User: The target is a small metal-binding protein from Cyanobacteriota, paired here with a 94-residue minibinder.

Target sequence: MSQEQQQRAKEAQEHAQESHKHGKMVEEMGQFLQQHAESSDDEQRGKLIEARGKSIQAHAKASLAHGKAAEDYGKSPQQSIESTEEHIKATEEHVKAAAEHVQATKEQLEKSKEILAKSKQHIDQLNIHPD

Starting binder: MEELLKAIEEFSEALEKAKKIVEKASKSKGKADKVSDDDIDYLEDKLEEIIEAAGDLSEEIEGLIETAKQLIEALKEFNYAAEEKNKLIDELNN

Predicted structure:
């Protein structure tokens, strides 16, 4: 029972570490978009995505800390409730990290849709030429 | 190109349902609903339609395809976290 709690808390920490890596990737994507922005709107989109990447990392770090606390409490059967409470906090922070990741990728997808729609419009205009 | 844009729009529409579930869960103190396996499977199917519709354009939209893959992975991580939270709440109350 307490050994199972410790193992589950270790798994939560591994997921938190993976979430942190995803947050770093999102942050770097935001920086890349700013460096290659061709408009003020694209620059602001990049800044938002960078901020979401930092938020993902912050929530992932909080999840990792709670996962570690859950593991430590799980070493003692007398602290089994505290272990569970910390593990819940770890999952809450992980949910928040995942939500920010979903929002960041949705925003990137909307930009990609805009680009493709403009490309289709340009192609349609070329089909007006010549007889 | 019309097939590609249609596939992307269908993916985006299916995503809105999942996004609402994720947003609600991030604000909830209690148990969190999961994105259903059927909804995840549907998103994966639509991603495959995007890849097929892209054809020769796959390199030009590689960033979009990778972003969609990361989104599906983020939804699966959300489901893991939500499921663990719900189990732990049950364990604490029992």
């Amino acid at each position: 029972m307490s050994q199972e709690q410790q193992q589950r808390a270790k798994e939560a920490q591994e997921h938190a570490q993976e979430s942190h890596k995803h947050g770093k990737m999102v942050e770097e994507m935001g920086q890349f978009l700013q460096q290659h922005a061709e408009s003020s709107d694209d620059e602001q989109r990049g800044k938002l995505i960078e901020a979401r990447g930092k938020s993902i990392q912050a929530h992932a770090k909080a999840s990792l800390a709670h996962g570690k606390a859950a593991e430590d409490y799980g070493k003692s059967p007398q602290q089994s409730i505290e272990s569970t409470e910390e593990h819940i906090k770890a999952t809450e922070e992980h949910v928040k990290a995942a939500a920010e990741h979903v929002q960041a990728t949705k925003e990137q997808l909307e930009k990609s849709k805009e680009i493709l729609a403009k490309s289709k419009q340009h192609i349609d205009q070329l089909n007006i030429h010549p007889d | 190109m019309e097939e590609l844009l249609k596939a992307i729009e269908e993916f985006s529409e299916a995503l809105e349902k999942a996004k609402k579930i994720v947003e609600k869960a991030s604000k909830s103190k209690g148990k969190a609903d999961k994105v259903s396996d059927d909804d995840i499977d549907y998103l994966e199917d639509k991603l495959e339609e995007i890849i097929e519709a892209a054809g020769d354009l796959s390199e030009e939209i590689e960033g979009l395809i990778e972003t969609a893959k990361q989104l599906i992975e983020a939804l699966k991580e959300f489901n893991y976290a939500a499921e663990e939270k719900n189990k732990l709440i049950d364990e604490l109350n029992n």

What is the site like?

Model: It is a long helical surface mixing charged residues, histidines and nonpolar side chains, faced by the binder's first and third helices. All structures here are computed, and every verdict on binding comes from prediction rather than measurement.

User: Each round modifies the current lead, the best design so far. What does A25V+E77K do to the starting binder?

Model: It underperforms badly in silico. Binder Ala25 only grazes target Val95, whereas Glu77 hydrogen-bonds to target His15 and His94. The variant has no reliable placement. Lysine cannot accept hydrogen bonds as glutamate does, a plausible cause, though neither substitution is tested alone.

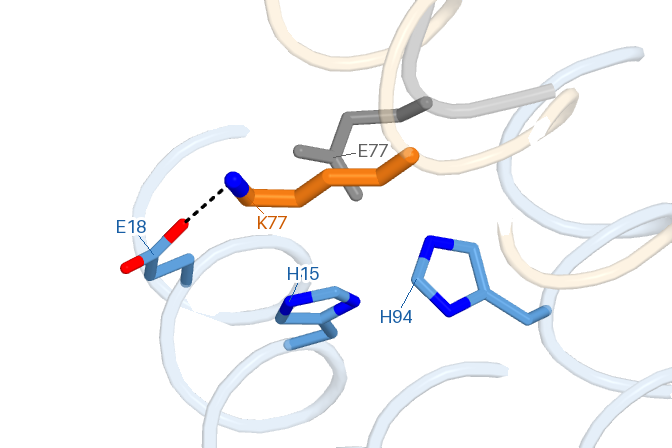
E77K beside target His15, Glu18 and His94, with the old side chain gray, the new one orange and target residues blue. Here and below, any dashes link polar atoms that lie close in one sampled model; the discussion ignores those that don't recur across predictions.

User: What about F11H+E91K?

Model: The modelled interface deteriorates. Binder Phe11 rests against target Leu109, and Glu91 forms a salt bridge with target Arg8. The variant's position is uncertain, and either added polarity beside the leucine or positive charge facing the arginine could be responsible.

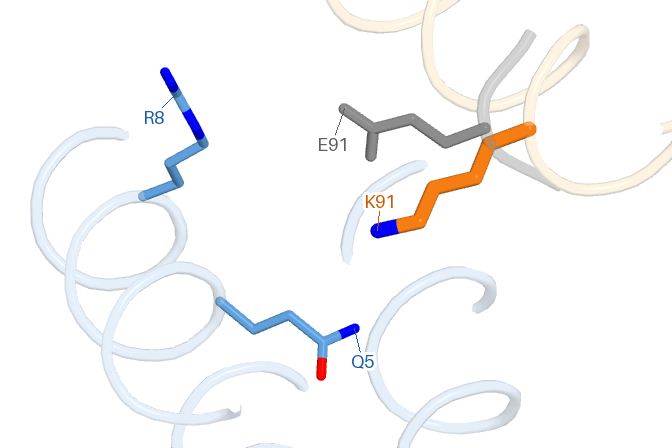
E91K with target Gln5 and Arg8.

User: And Q70E, in the third helix?

Model: It is predicted to diminish binding sharply, leaving no dependable pose. Binder Gln70 merely brushes target Met25, His101 and Thr105, so its contacts do not explain the size of the effect.

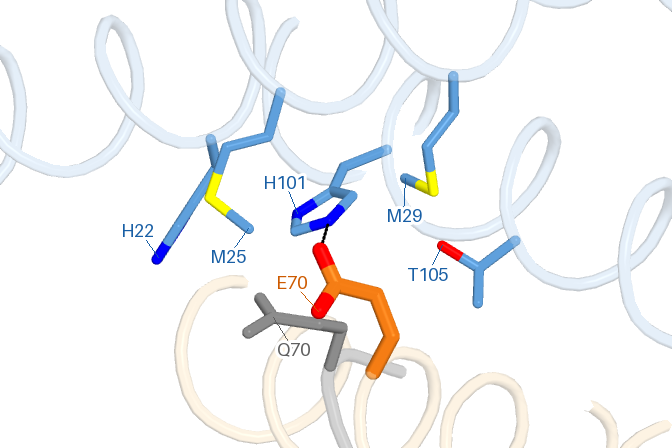
Q70E near target Met25, His101 and Thr105.

User: How does L15V, in the first helix, fare?

Model: It outperforms the start in silico and becomes the current lead. Valine keeps leucine's contact with target Lys106, which binder Leu71 now also reaches, while binder Glu2 stops packing against target Lys120. The smaller side chain may let its neighbors settle closer.

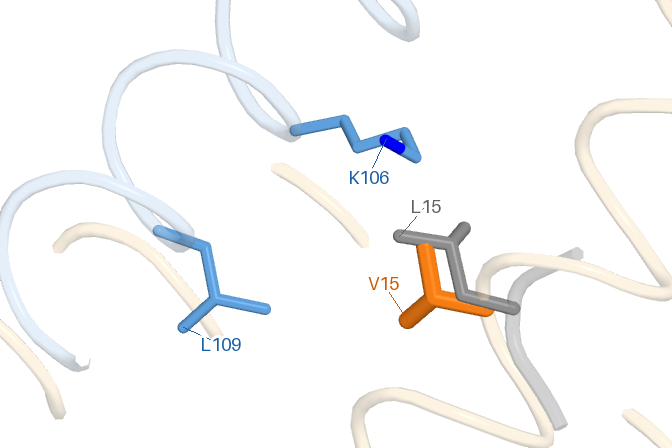
L15V beside target Lys106 and Leu109.

User: What happens with T67G+I89K?

Model: The modelled interface deteriorates severely, with no convincing placement. Binder Thr67 sits against target Thr105, Gln108 and Leu109, while Ile89 hardly reaches target Ile88. Glycine removes a side chain and tends to destabilize helices, but the lysine may contribute too.

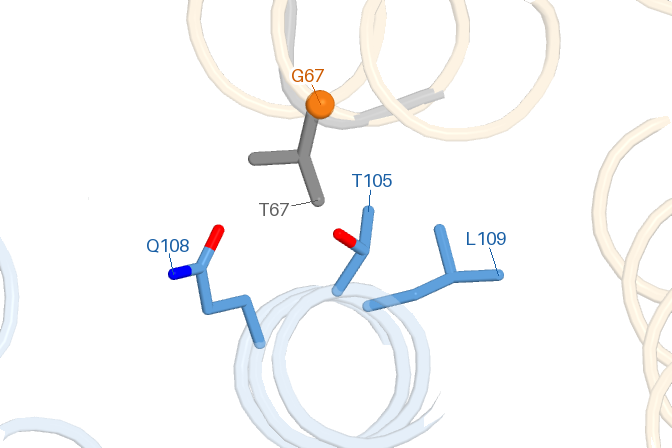
T67G, overlaid on the earlier design's pose, with target Thr105, Gln108 and Leu109.

User: And K85Y?

Model: It underperforms the current lead in silico. Binder Lys85 lies against target Glu92, but the variant adopts a different pose, with tyrosine on target Leu126. Lysine's charge may help hold the helices in register.

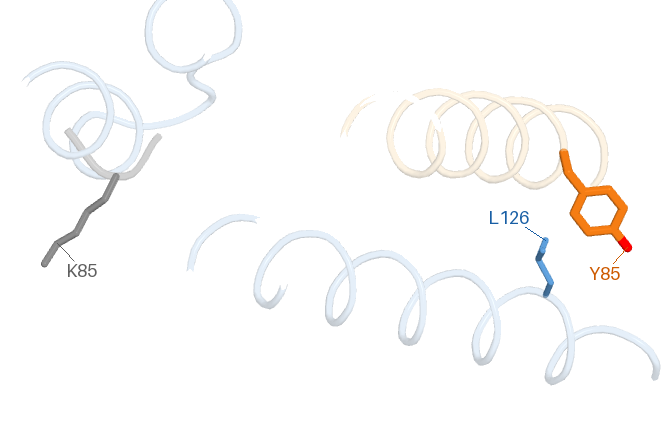
K85Y and target Leu126, with the old binder overlaid on the new pose.

User: What about the neighboring E84W?

Model: This is predicted to diminish binding greatly. Binder Glu84 forms a salt bridge with target Arg8 and touches Thr91. With tryptophan, no trustworthy pose emerges, probably because a bulky neutral ring cannot replace that charge pairing.

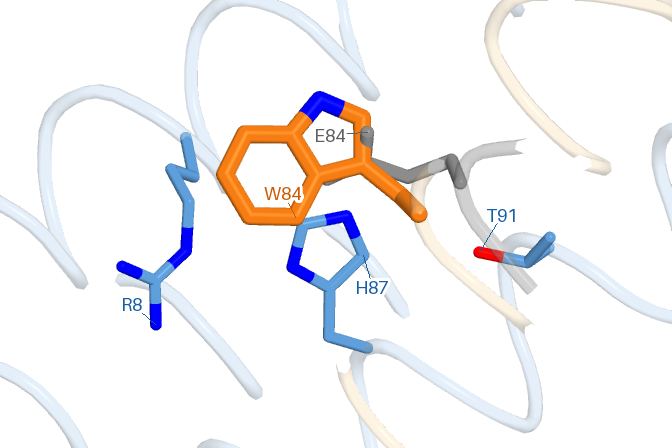
E84W among target Arg8, His87 and Thr91.

User: What does K19L do in the first helix?

Model: It is predicted to boost binding substantially, and joins L15V in the current lead. Binder Lys19 lies against target Lys106; leucine keeps that contact and adds Gln103, although binder Thr67 loses its packing with target Thr105. Nonpolar leucine can cover the carbon stems of those target side chains, and likely relieves repulsion between the lysines.

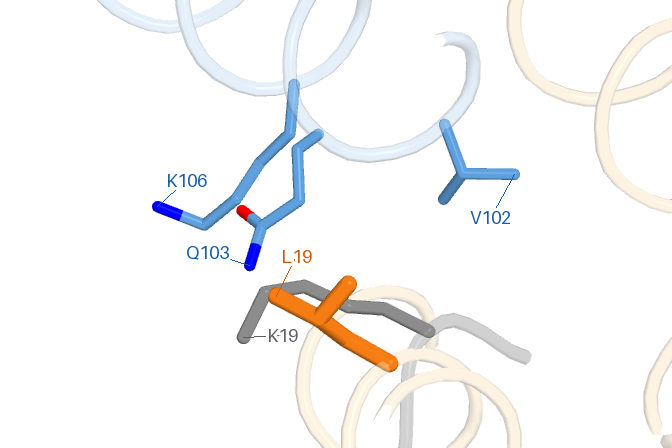
K19L with target Val102, Gln103 and Lys106.

User: How about S12L+A32P?

Model: The modelled interface improves, and both substitutions are carried forward. Binder position 12 trades a hydrogen bond to target Lys113 for packing against Leu109 and Glu110. Binder Glu2, Leu5 and Leu19 also gain packing with target Lys120, Ala117 and Val102, respectively. Loop position 32 has no lasting target contact before or after. Broader nonpolar coverage may explain the gain, but proline could also help by stiffening the loop.

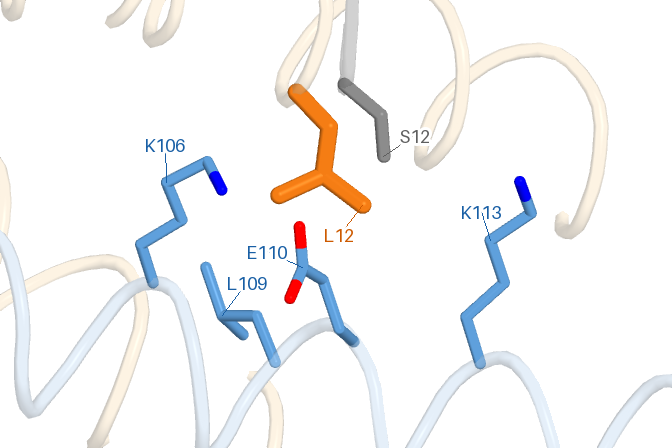
S12L near target Leu109, Glu110 and Lys113.

User: What comes of T67N?

Model: Predicted binding is essentially unchanged, so the current lead stays. Asparagine still meets target Gln108 and Leu109, but lacks threonine's contact with Thr105 and hydrogen bond to Gln108, suggesting that both are dispensable.

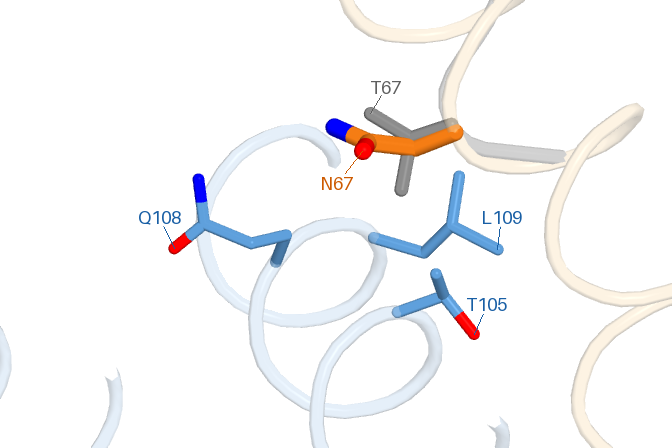
T67N beside target Thr105, Gln108 and Leu109.

User: And L92S, near the binder's end?

Model: It performs about the same in silico and is not kept. Leucine touches target Thr84 and Glu85, whereas serine scarcely reaches Thr84. New contacts elsewhere, including binder Met1 and Leu4 with target Leu116, may compensate.

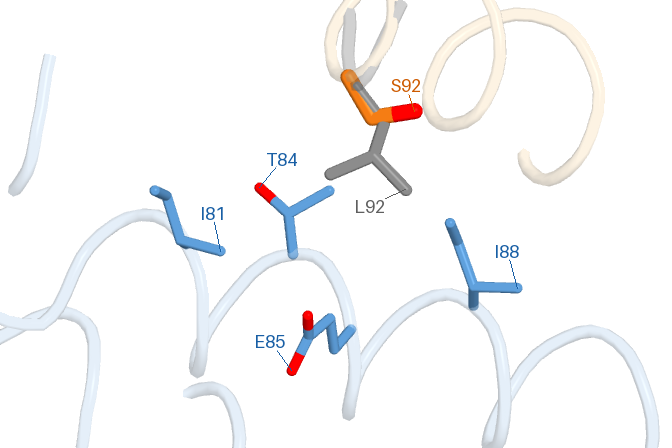
L92S with target Thr84, Glu85 and Ile88.

User: What is the result of L64I+L88F?

Model: The pair underperforms in silico. Binder position 64 keeps target Ser112 but loses Leu109. Phenylalanine retains leucine's contacts with target Thr84, His87 and Ile88, and adds Arg8. Among other shifts, binder Leu19 loses target Val102. Isoleucine's branching near the backbone may fit poorly, though the round does not separate the two substitutions.

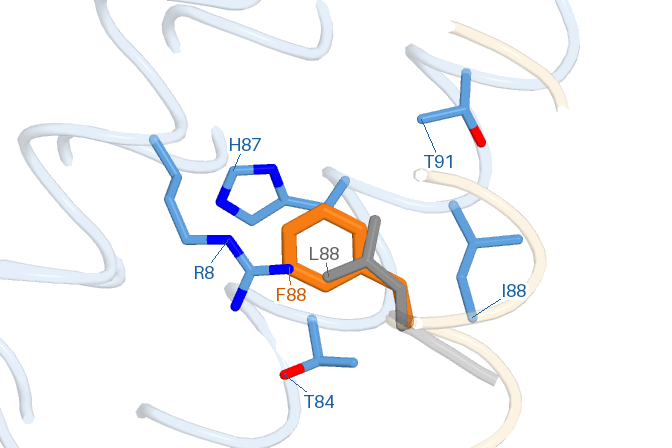
L88F among target Arg8, Thr84, His87 and Ile88.

User: And L64I+L71M?

Model: The modelled interface deteriorates here too. Binder Ile64 again misses target Leu109, now touching Ser112 and Leu116, and binder Ala68 loses Leu109 as well. Methionine keeps target Thr105 and Lys106 but gives up Val102. Suspicion falls on the shared L64I, without proof.

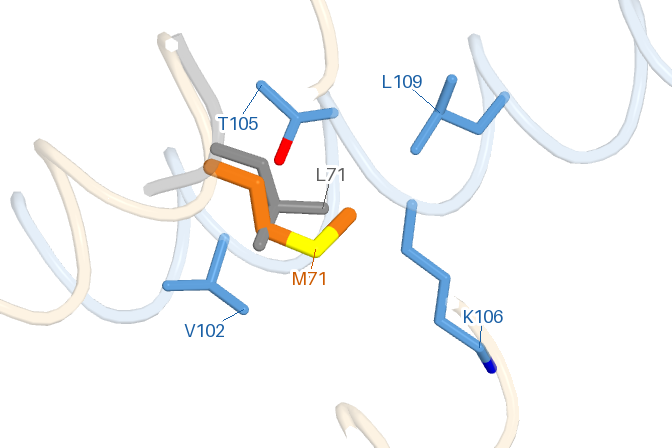
L71M beside target Val102, Thr105, Lys106 and Leu109.

User: What does L71A do alone?

Model: The modelled interface holds level, and the current lead is retained. Of target Val102, Thr105 and Lys106, alanine reaches only Thr105, while binder Leu12 picks up Lys106. Leucine's bulk therefore seems unnecessary here, despite its central location.

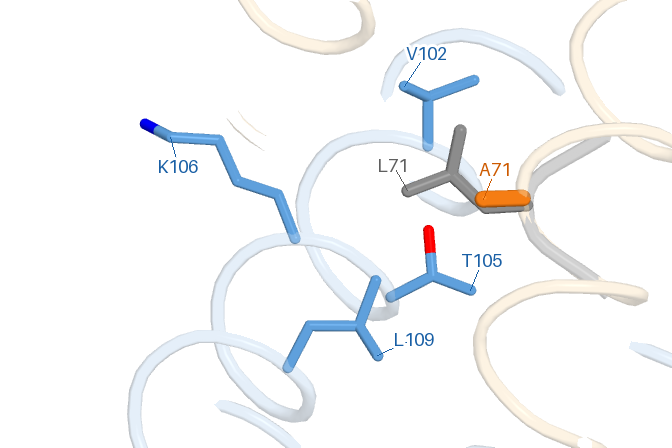
L71A with target Val102, Thr105, Lys106 and Leu109.

User: How does L19R+L64S turn out?

Model: It is predicted to diminish binding steeply. Arginine keeps target Val102, loses Gln103 and brings positive charge close to Lys106. Serine hydrogen-bonds to target Ser112 but leaves Leu109, as do binder Thr67 and Ala68. Charge repulsion and lost nonpolar packing could both contribute.

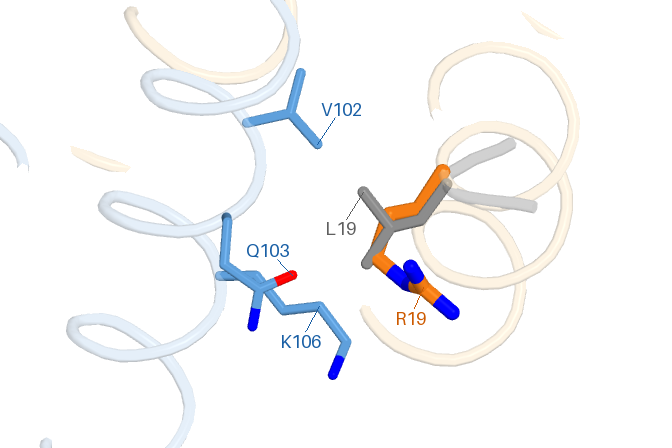
L19R near target Val102, Gln103 and Lys106.

User: What about E16P?

Model: It roughly ties with the current lead in silico and is not adopted. Binder Glu16 forms a salt bridge with target Lys106 but also sits near negatively charged Glu110; proline makes no consistent contact. Losing an attraction and a repulsion together may balance out, although the contacts do not explain why a helix tolerates proline here.

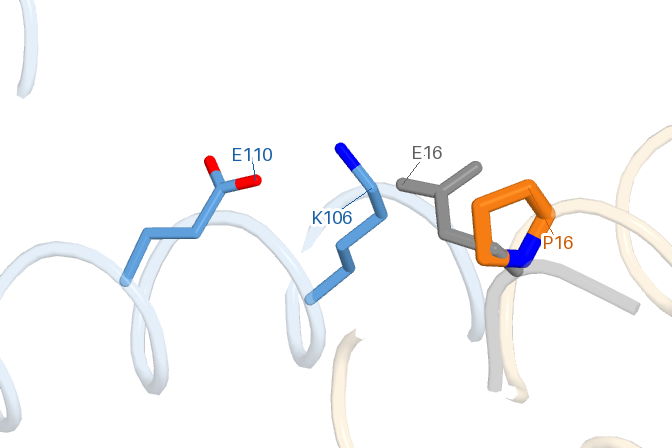
E16P with target Lys106 and Glu110.

User: And F11W+V22M?

Model: Predicted binding stays about even, so neither is kept. Tryptophan preserves the contact with target Leu109, and methionine keeps target Ala99 while adding Val102. Losses elsewhere, including binder Val15's contact with target Lys106, may offset the extra reach.

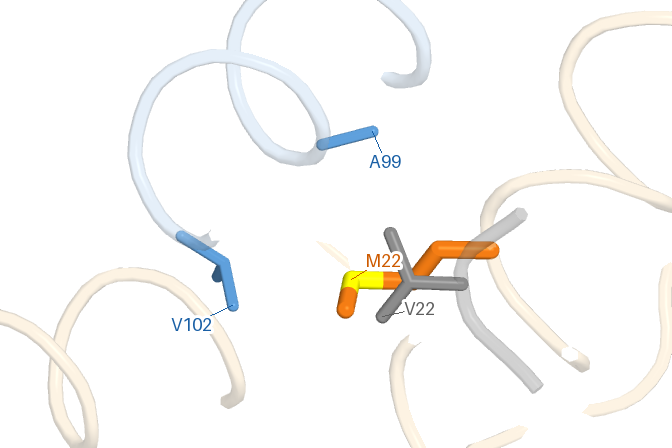
V22M beside target Ala99 and Val102.

User: What effect does I8D+A74V have?

Model: It underperforms the current lead in silico. Binder Ile8 rests against target Lys113, whereas aspartate hydrogen-bonds to target Ser112 and touches Leu116. Valine keeps alanine's contacts with target His101 and Val102 and adds Ala98. Among other shifts, binder Leu64 loses target Leu109, and binder Leu12 loses target Glu110. Placing a charge at a nonpolar position may cost more than the new contacts repay, but neither substitution is tested alone.

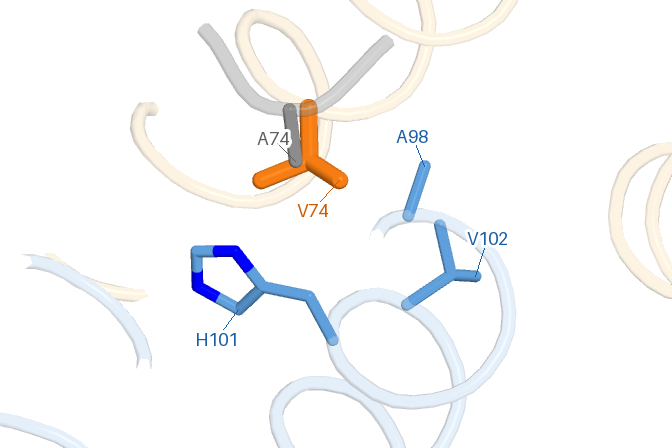
A74V with target Ala98, His101 and Val102.

User: Which design is best overall?

Model: The one carrying S12L+L15V+K19L+A32P, which far outperforms the start in silico and has a confidently predicted interface.

Final binder: MEELLKAIEEFLEAVEKALKIVEKASKSKGKPDKVSDDDIDYLEDKLEEIIEAAGDLSEEIEGLIETAKQLIEALKEFNYAAEEKNKLIDELNN

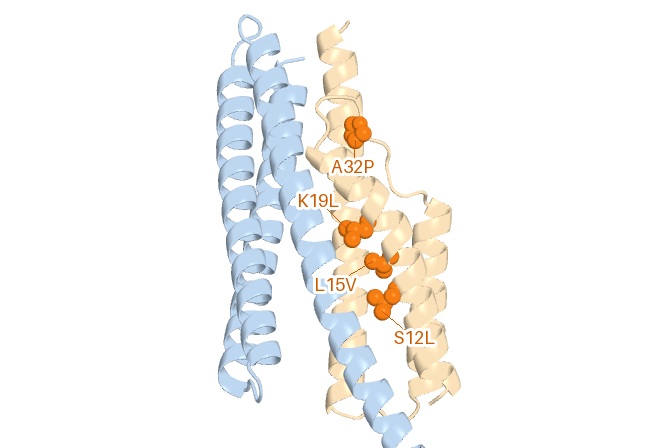
The whole final complex, with the target pale blue, the binder pale orange and side chains that differ from the start as orange spheres.

User: What does this target want from a binder?

Model: Along the binder's first helix, the predictions favor nonpolar side chains facing the target stretch from Val102 to Glu110. Binder Leu19 has the strongest support, followed by the compact Val15, while Leu12 is supported only together with Pro32. On the third helix, they favor keeping Leu64 against target Leu109, though its replacements are never tested alone.

Farther along that helix, they favor complementary polar groups: binder Glu84 facing target Arg8, and binder Lys85 facing target Glu92. Paired substitutions suggest the same, less firmly, for binder Glu77 at target His15 and His94, and for binder Glu91 at target Arg8.

The binder tolerates Asn67, Ala71, Ser92, Pro16, or Trp11 with Met22, without predicted gain. The predictions argue against positive charge at binder position 19, glutamate in place of Gln70, tryptophan at 84, tyrosine at 85 and, more tentatively, aspartate at 8, glycine at 67 or other changes that strip nonpolar cover from target Leu109.